Q: The target is an HD domain-containing protein from Sutterella: MLNTSRIAAAFALAAKVHESQKRKGTSIPYISHPMAVASQVLVWGGTEDQFIAALLHDVLEDGGVEYAESIEADFGPNVLRIVKALSDALPKAGEKKKPWVERKTEYLAHLAQADDEVLLVSAADKWHNLTSIRDDQRKVGDEVFRRFVGSTPVMEEKKRLTLWYYREVVRIYLERGVAGADALERLLREVEDDAAPELRA

The starting design is a 72-residue minibinder: DEEEERERKLKKLKKLIKKMKKDGEVDPKEMAEIFRLFIELLGDEKAQINFFDFVQFLKGDGDPDNYFVVNQ

Folding the sequences together gives this model.
Amino acid sequence: MLNTSRIAAAFALAAKVHESQKRKGTSIPYISHPMAVASQVLVWGGTEDQFIAALLHDVLEDGGVEYAESIEADFGPNVLRIVKALSDALPKAGEKKKPWVERKTEYLAHLAQADDEVLLVSAADKWHNLTSIRDDQRKVGDEVFRRFVGSTPVMEEKKRLTLWYYREVVRIYLERGVAGADALERLLREVEDDAAPELRA
Amino acid sequence: DEEEERERKLKKLKKLIKKMKKDGEVDPKEMAEIFRLFIELLGDEKAQINFFDFVQFLKGDGDPDNYFVVNQ
Repeated sequence: MLNTSRIAAAFALAAKVHESQKRKGTSIPYISHPMAVASQVLVWGGTEDQFIAALLHDVLEDGGVEYAESIEADFGPNVLRIVKALSDALPKAGEKKKPWVERKTEYLAHLAQADDEVLLVSAADKWHNLTSIRDDQRKVGDEVFRRFVGSTPVMEEKKRLTLWYYREVVRIYLERGVAGADALERLLREVEDDAAPELRA
Repeated sequence: DEEEERERKLKKLKKLIKKMKKDGEVDPKEMAEIFRLFIELLGDEKAQINFFDFVQFLKGDGDPDNYFVVNQ
């Protein structure tokens, strides 16, 4: 059974950090994303630590690395370890992020070496992101891809690179036998099928 | 219709919350359903869900009937 006080504390922290944030390209409060990821972790049989890590998985990236100490103090070293493993390398204050392709290539290499505890949370994160893409694609078609891959202004490149990234993460999840990998593969095929036909030809 | 579906989700969410408070514990499937319902309602502008009250509900405080009213 889950510890509701511990979970409430994690939710409160995530809600504080993401208070003014919106989902990219929408007016949806950002907090809805970590909540959805945490929910999916439980559907796939995850633990309380994985659930909490899912709630907090963007806190370091969006709130700052200074939250690492409080995450460890309040939720333990295993939660912090998972959150760190899911975080892109953070630039120093005042520095620009690396180009999108470089960041995702580094993340994919890290993900390939991660343990199963991290991979389940990673897969739940990708499930929610890809579900959001599919749902928005049904409303606006390929325009959904405009919000991604800030390193290029070219729409077809944004689409191609976004789909490349999801193919690569799905490949890793399938090879590792991650719960939900088959569901992610089917969802990816739906998105690919609804994208402009030239990509599949 | 959308209003009937919204009311159904709210009723189910309140029922799960009341069950959780009565039991003093929640299993993972019930928590996943609570979060799913709340997220769906949070994205529905007409549902007018207050997520700060949701935090109080998770702690076991307060009346569930008060957590999902118009944010004042």

How does it sit on the target?

A: All structures and binding effects here are computed, not measured. The binder's second helix lays Pro28, Met31, Ala32, Phe35, Phe38, Ile39 and Leu42 on a largely nonpolar surface around target Met35. Its third helix brings Phe51, Phe54, Val55, Leu58 and Lys59 against target Ala8, Phe11, Ala12 and Ala15, while a binder loop follows the target's N-terminus.

Q: Is the mutant with binder Glu25 to Met and Pro28 to Tyr worth synthesizing for tighter binding?

A: No, it is predicted to bind worse. Binder Glu25 originally touches target Met1, and Pro28 rests on target Leu2 and Leu42. The mutant cannot be placed reliably. Tyrosine may be too bulky for proline's spot, but neither swap is tested alone.

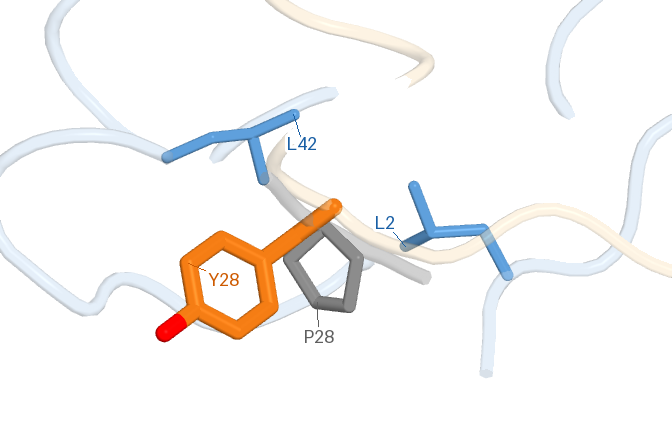
Binder Pro28 to Tyr near target Leu2 and Leu42, with the old side chain gray, the new one orange and target residues blue. In every panel, a dashed line is a polar contact in that particular model; the discussion ignores those that don't recur across predictions.

Q: Tell me if binder Met31 to Leu compromises binding.

A: Yes, predicted binding is compromised. The methionine nestles among target Leu2, Leu42 and Phe51, while the leucine mutant has no dependable pose. A branched side chain may fit this hydrophobic patch less well than a flexible one.

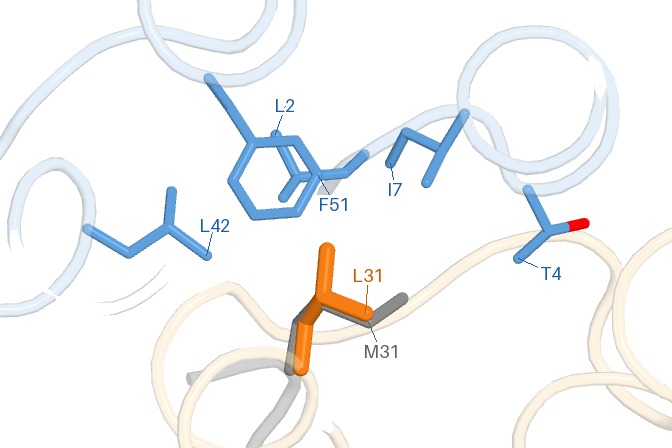
Binder Met31 to Leu among target Leu2, Ile7, Leu42 and Phe51.

Q: Do binder Val26 to Pro and Leu58 to Asn reduce binding?

A: Yes, they reduce modelled binding. Binder Val26 makes a backbone hydrogen bond with target Leu2, and binder Leu58 covers target Ala8 and Phe11. The new contacts are uncertain. Proline could distort the loop, and polar asparagine could suit the greasy patch poorly.

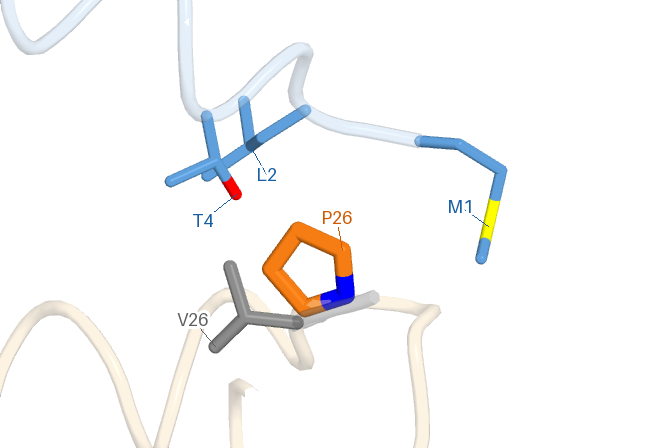
Binder Val26 to Pro beside target Met1, Leu2 and Thr4.

Q: Is binder Ile39 to Phe an improvement?

A: No, it is a predicted regression. Isoleucine lies against target Met35 and Ala36, and with phenylalanine no clear binding arrangement emerges. Perhaps there is too little room for a ring so close to the target helix.

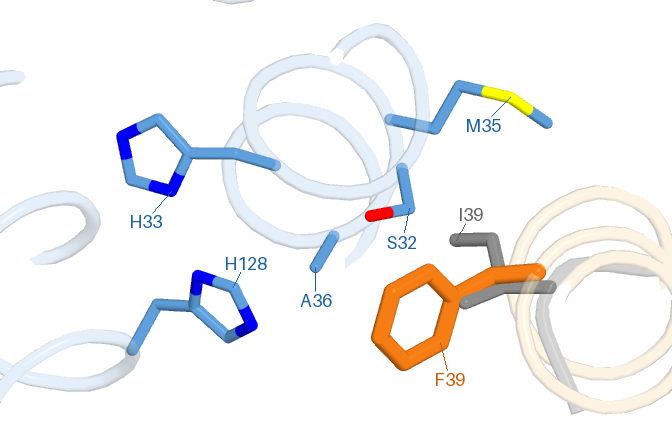
Binder Ile39 to Phe near target Ser32, Met35 and Ala36.

Q: What verdict would you give binder Val26 to Ile?

A: Unfavourable; computed binding goes down. The mutant's placement is unresolved. Isoleucine could in principle keep valine's backbone bond to target Leu2, so that contact doesn't explain the loss.

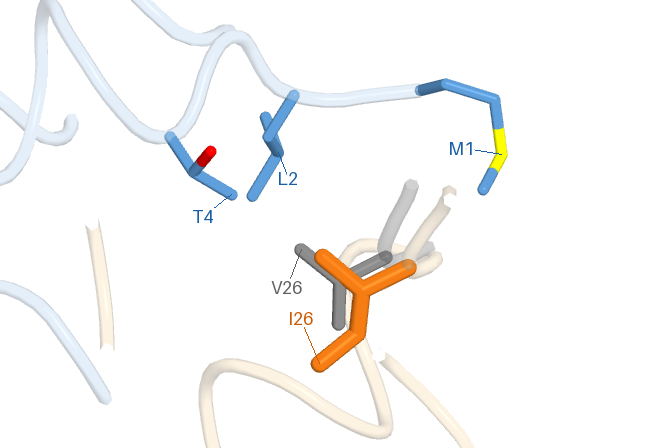
Binder Val26 to Ile beside target Met1, Leu2 and Thr4.

Q: True or false: with binder Asn71 to Lys, the mutant binds less tightly than the parent sequence, the best design so far.

A: True, it is expected to bind less tightly. This loop asparagine has no lasting contact with the target, and the mutant yields no trustworthy pose, leaving the cause unclear.

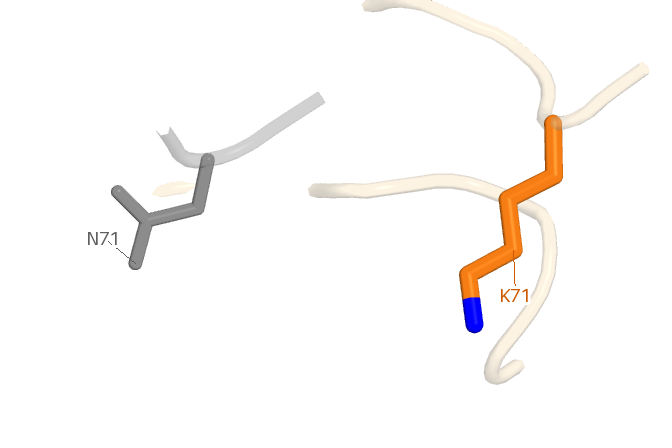
Binder Asn71 to Lys, laid onto the earlier design's pose, with no target residue close enough to draw.

Q: Would binder Met31 to Phe with Ala32 to Gln be worth making?

A: No, the prediction is weaker binding. In the parent sequence, Met31 sits in its hydrophobic patch, while Ala32 touches target Leu42 and hydrogen-bonds through its backbone to target Ser39. Where the replacements settle is uncertain. Two larger neighbours may crowd the interface, though either could be responsible.

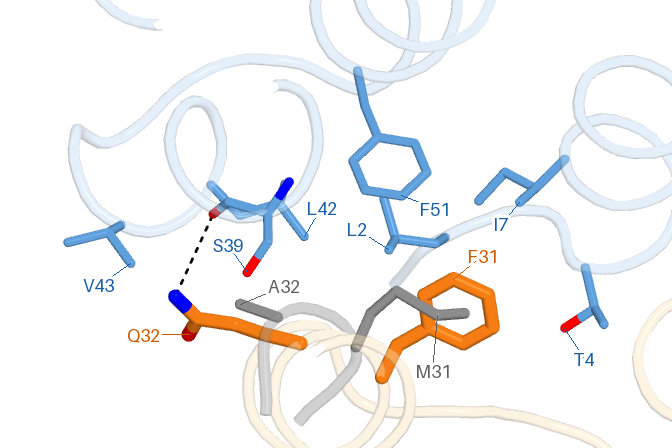
Binder Met31 to Phe and Ala32 to Gln near target Leu2, Ser39, Leu42 and Phe51.

Q: Tell me if binder Met20 to Tyr, Asp27 to Ile and Pro28 to Leu compromise binding.

A: Yes, modelled binding suffers. Binder Met20 originally meets target Thr4, Asp27 meets target Met1, and Pro28 meets target Leu2 and Leu42. No convincing complex emerges afterwards. Both mutants lacking Pro28 fare worse, hinting that proline helps shape the start of the binder's second helix, but both carry other swaps.

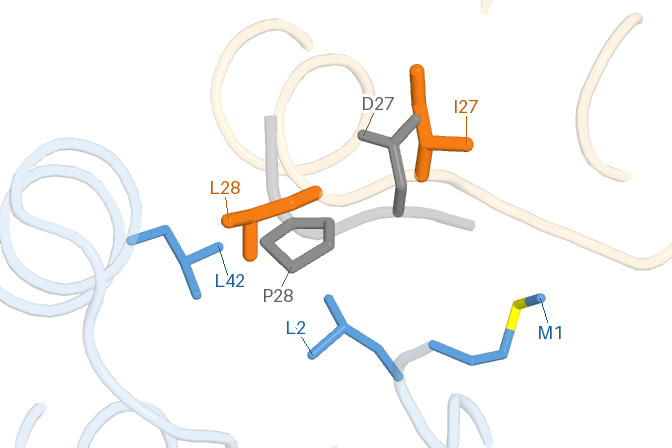
Binder Pro28 to Leu and Asp27 to Ile near target Met1, Leu2 and Leu42.

Q: Does binder Val26 to Phe reduce binding?

A: Yes, predicted binding falls, so the starting design remains the parent sequence. The pose is too uncertain to tell whether the backbone bond to target Leu2 survives. With the proline and isoleucine mutants also worse, this loop may prefer valine's particular size and shape.

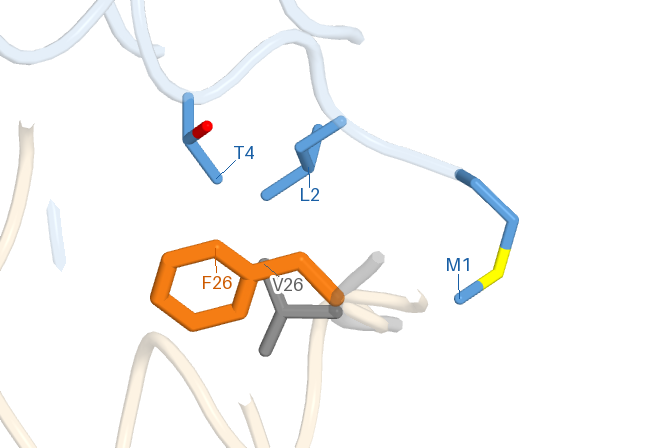
Binder Val26 to Phe beside target Met1, Leu2 and Thr4.

Q: Does binder Phe51 to Ile represent an improvement?

A: Yes, a large predicted improvement, and this becomes the parent sequence. Phenylalanine leans on target Ala15, whereas isoleucine engages target Phe11 and Ile31. Elsewhere, binder Met31 gains contact with target Ile7. The smaller, branched side chain probably fits this nonpolar surface better, letting the whole binder seat more closely.

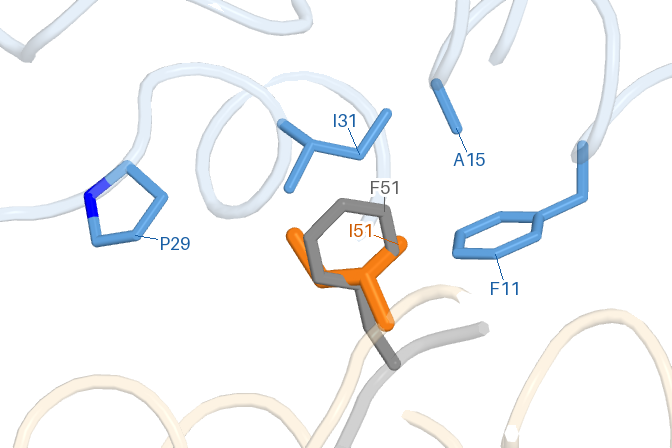
Binder Phe51 to Ile among target Phe11, Ala15, Pro29 and Ile31.

Q: What is your verdict on binder Asp27 to Glu with Gly43 to Leu?

A: Favourable; computed binding goes up, and both swaps carry forward. Binder residue 27 touches target Met1 either way. Where glycine has no steady contact, leucine just grazes target Ile28, Pro29 and Ser32, and binder Phe35 picks up target Phe11. Leucine may stabilize the helix and extend its nonpolar face, but its contribution cannot be separated from glutamate's.

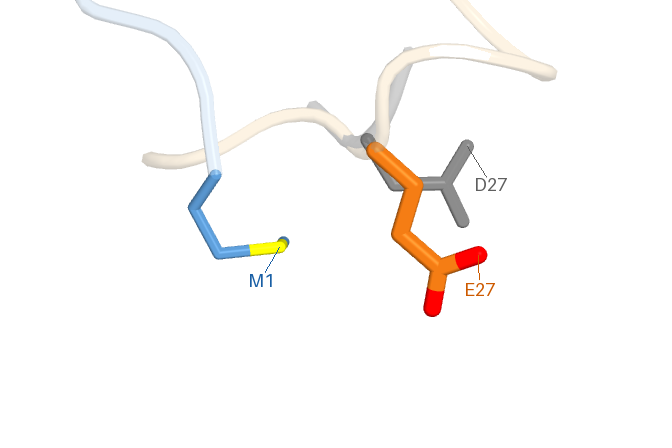
Binder Asp27 to Glu beside target Met1.

Q: True or false: the mutant with binder Lys21 to Val, Ala32 to Tyr and Gln56 to Ala binds less tightly than the parent sequence.

A: False; it is predicted to bind more tightly, and all three swaps are kept. Binder positions 21 and 56 make no steady target contact before or after. Tyrosine lies across target Ser39 and Val43, replacing alanine's backbone bond to target Ser39 and contact with target Leu42. Binder Gly24 gains a backbone bond with target Thr4 and binder Phe52 reaches target Lys16, while binder Phe35 loses target Phe11. The broad tyrosine ring plausibly helps, though the gain belongs to the group.

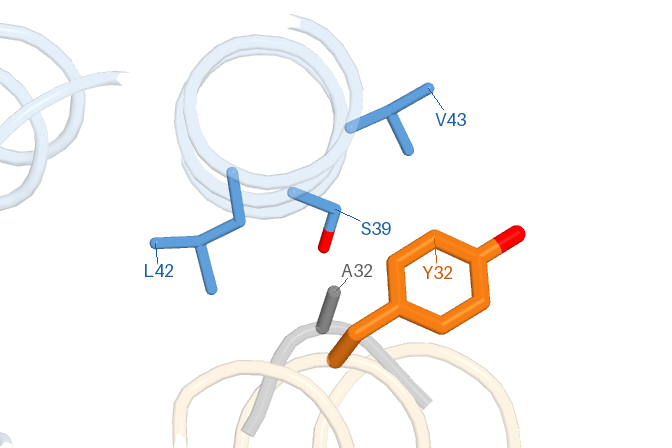
Binder Ala32 to Tyr near target Ser39, Leu42 and Val43.

Q: Is binder Asp61 to Lys worth synthesizing for tighter binding?

A: Probably not; predicted binding looks unchanged, and the parent sequence stays. Neither side chain holds a contact with the target, which may be why reversing this loop charge matters so little.

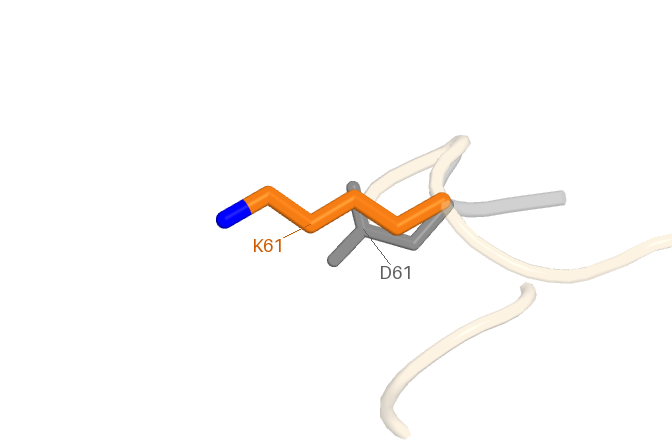
Binder Asp61 to Lys, with no target residue close enough to draw.

Q: Tell me if binder Glu25 to Asp, Ile51 to Met and Leu58 to Pro compromise binding.

A: Yes, predicted binding is severely compromised, and the swaps are dropped. In the parent sequence, Glu25 touches target Met1, Ile51 target Phe11 and Ile31, and Leu58 target Ala8 and Phe11. The mutant has no reliable placement. Proline may disrupt the third helix, and methionine may lose isoleucine's fit, but no single swap can be blamed.

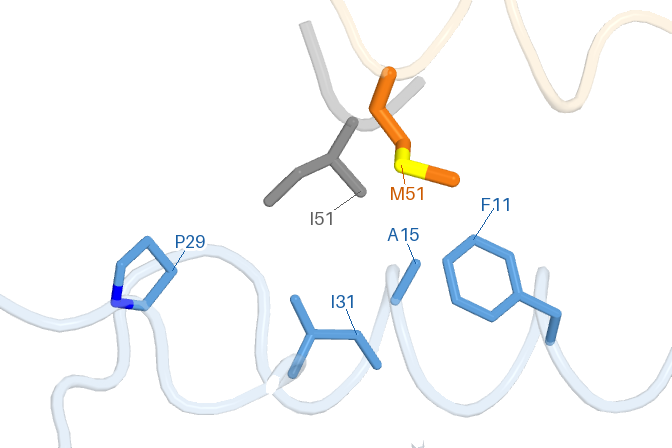
Binder Ile51 to Met, laid onto the earlier design's pose, near target Phe11, Ala15, Pro29 and Ile31.

Q: Does binder Leu42 to Met reduce binding?

A: No, modelled binding holds about level, and the parent sequence keeps leucine. That leucine now touches target Pro29, and methionine adds target Ile31 and Ser32. However, binder Ile39 loses target Ala36 and binder Phe54 loses target Met35, so gains and losses may cancel.

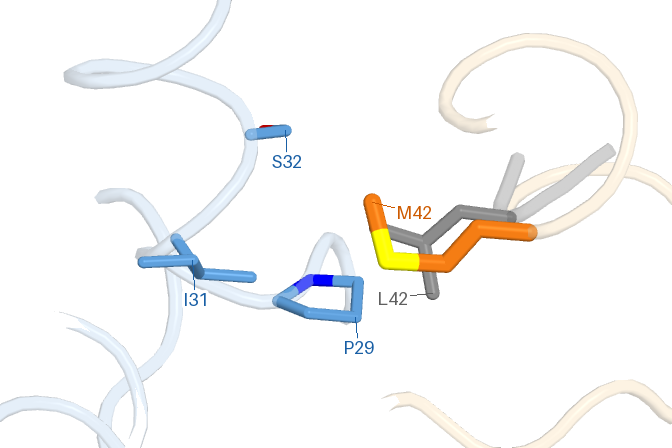
Binder Leu42 to Met near target Pro29, Ile31 and Ser32.

Q: Is binder Phe54 to Tyr an improvement?

A: No; expected binding is neither better nor worse, so phenylalanine stays. Both rings contact target Phe11 and Met35, suggesting the hydroxyl adds little. Binder Phe35 regains target Phe11, while binder Gly24 loses its bond to the backbone of target Thr4.

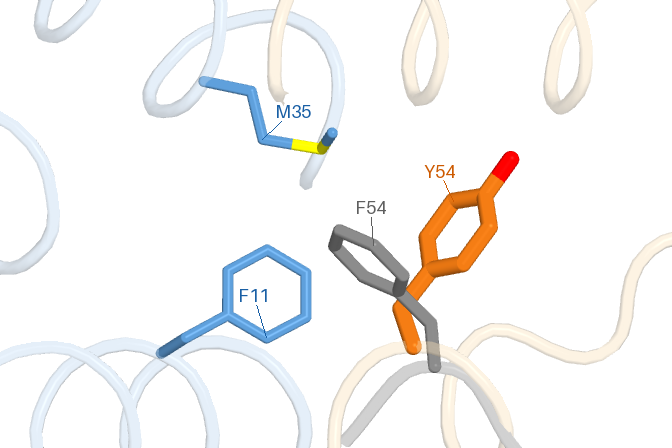
Binder Phe54 to Tyr against target Phe11 and Met35.

Q: Which design is best overall?

A: The predictions favour this sequence: DEEEERERKLKKLKKLIKKMVKDGEVEPKEMYEIFRLFIELLLDEKAQINIFDFVAFLKGDGDPDNYFVVNQ

It carries binder Lys21 to Val, Asp27 to Glu, Ala32 to Tyr, Gly43 to Leu, Phe51 to Ile and Gln56 to Ala. It is predicted to bind far better than the start, with a confidently modelled interface.

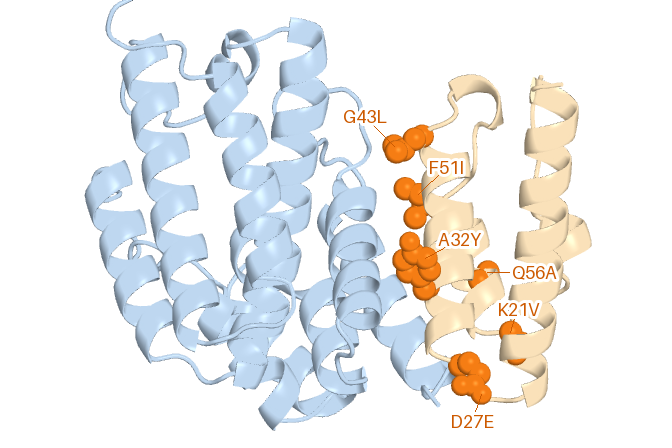
The whole final complex, with the target pale blue, the binder pale orange and side chains that differ from the start as orange spheres.

Q: What does this target want from a binder?

A: The predictions favour a closely fitted hydrophobic face on two helices. The clearest gain is isoleucine at binder position 51, against target Phe11 and Ile31. Binder Val55, Leu58 and an aromatic ring at 54 also surround target Phe11. On the binder's second helix, Phe35, Phe38 and Ile39 cover target Met35, flexible Met31 reaches target Leu2 and Ile7, and position 42 accepts leucine or methionine. Binder Tyr32 and Leu43 extend this face, though each is favoured only alongside other swaps. In the binder's loop, Gly24 and Val26 form backbone bonds with target Thr4 and Leu2.

The predictions argue against replacing binder Val26 or Met31, or putting phenylalanine at binder 39 or 51. With less certainty, they also discourage losing binder Pro28 or placing proline or a polar residue at binder 58. Matching the target's shape appears to matter more than adding hydrophobic bulk.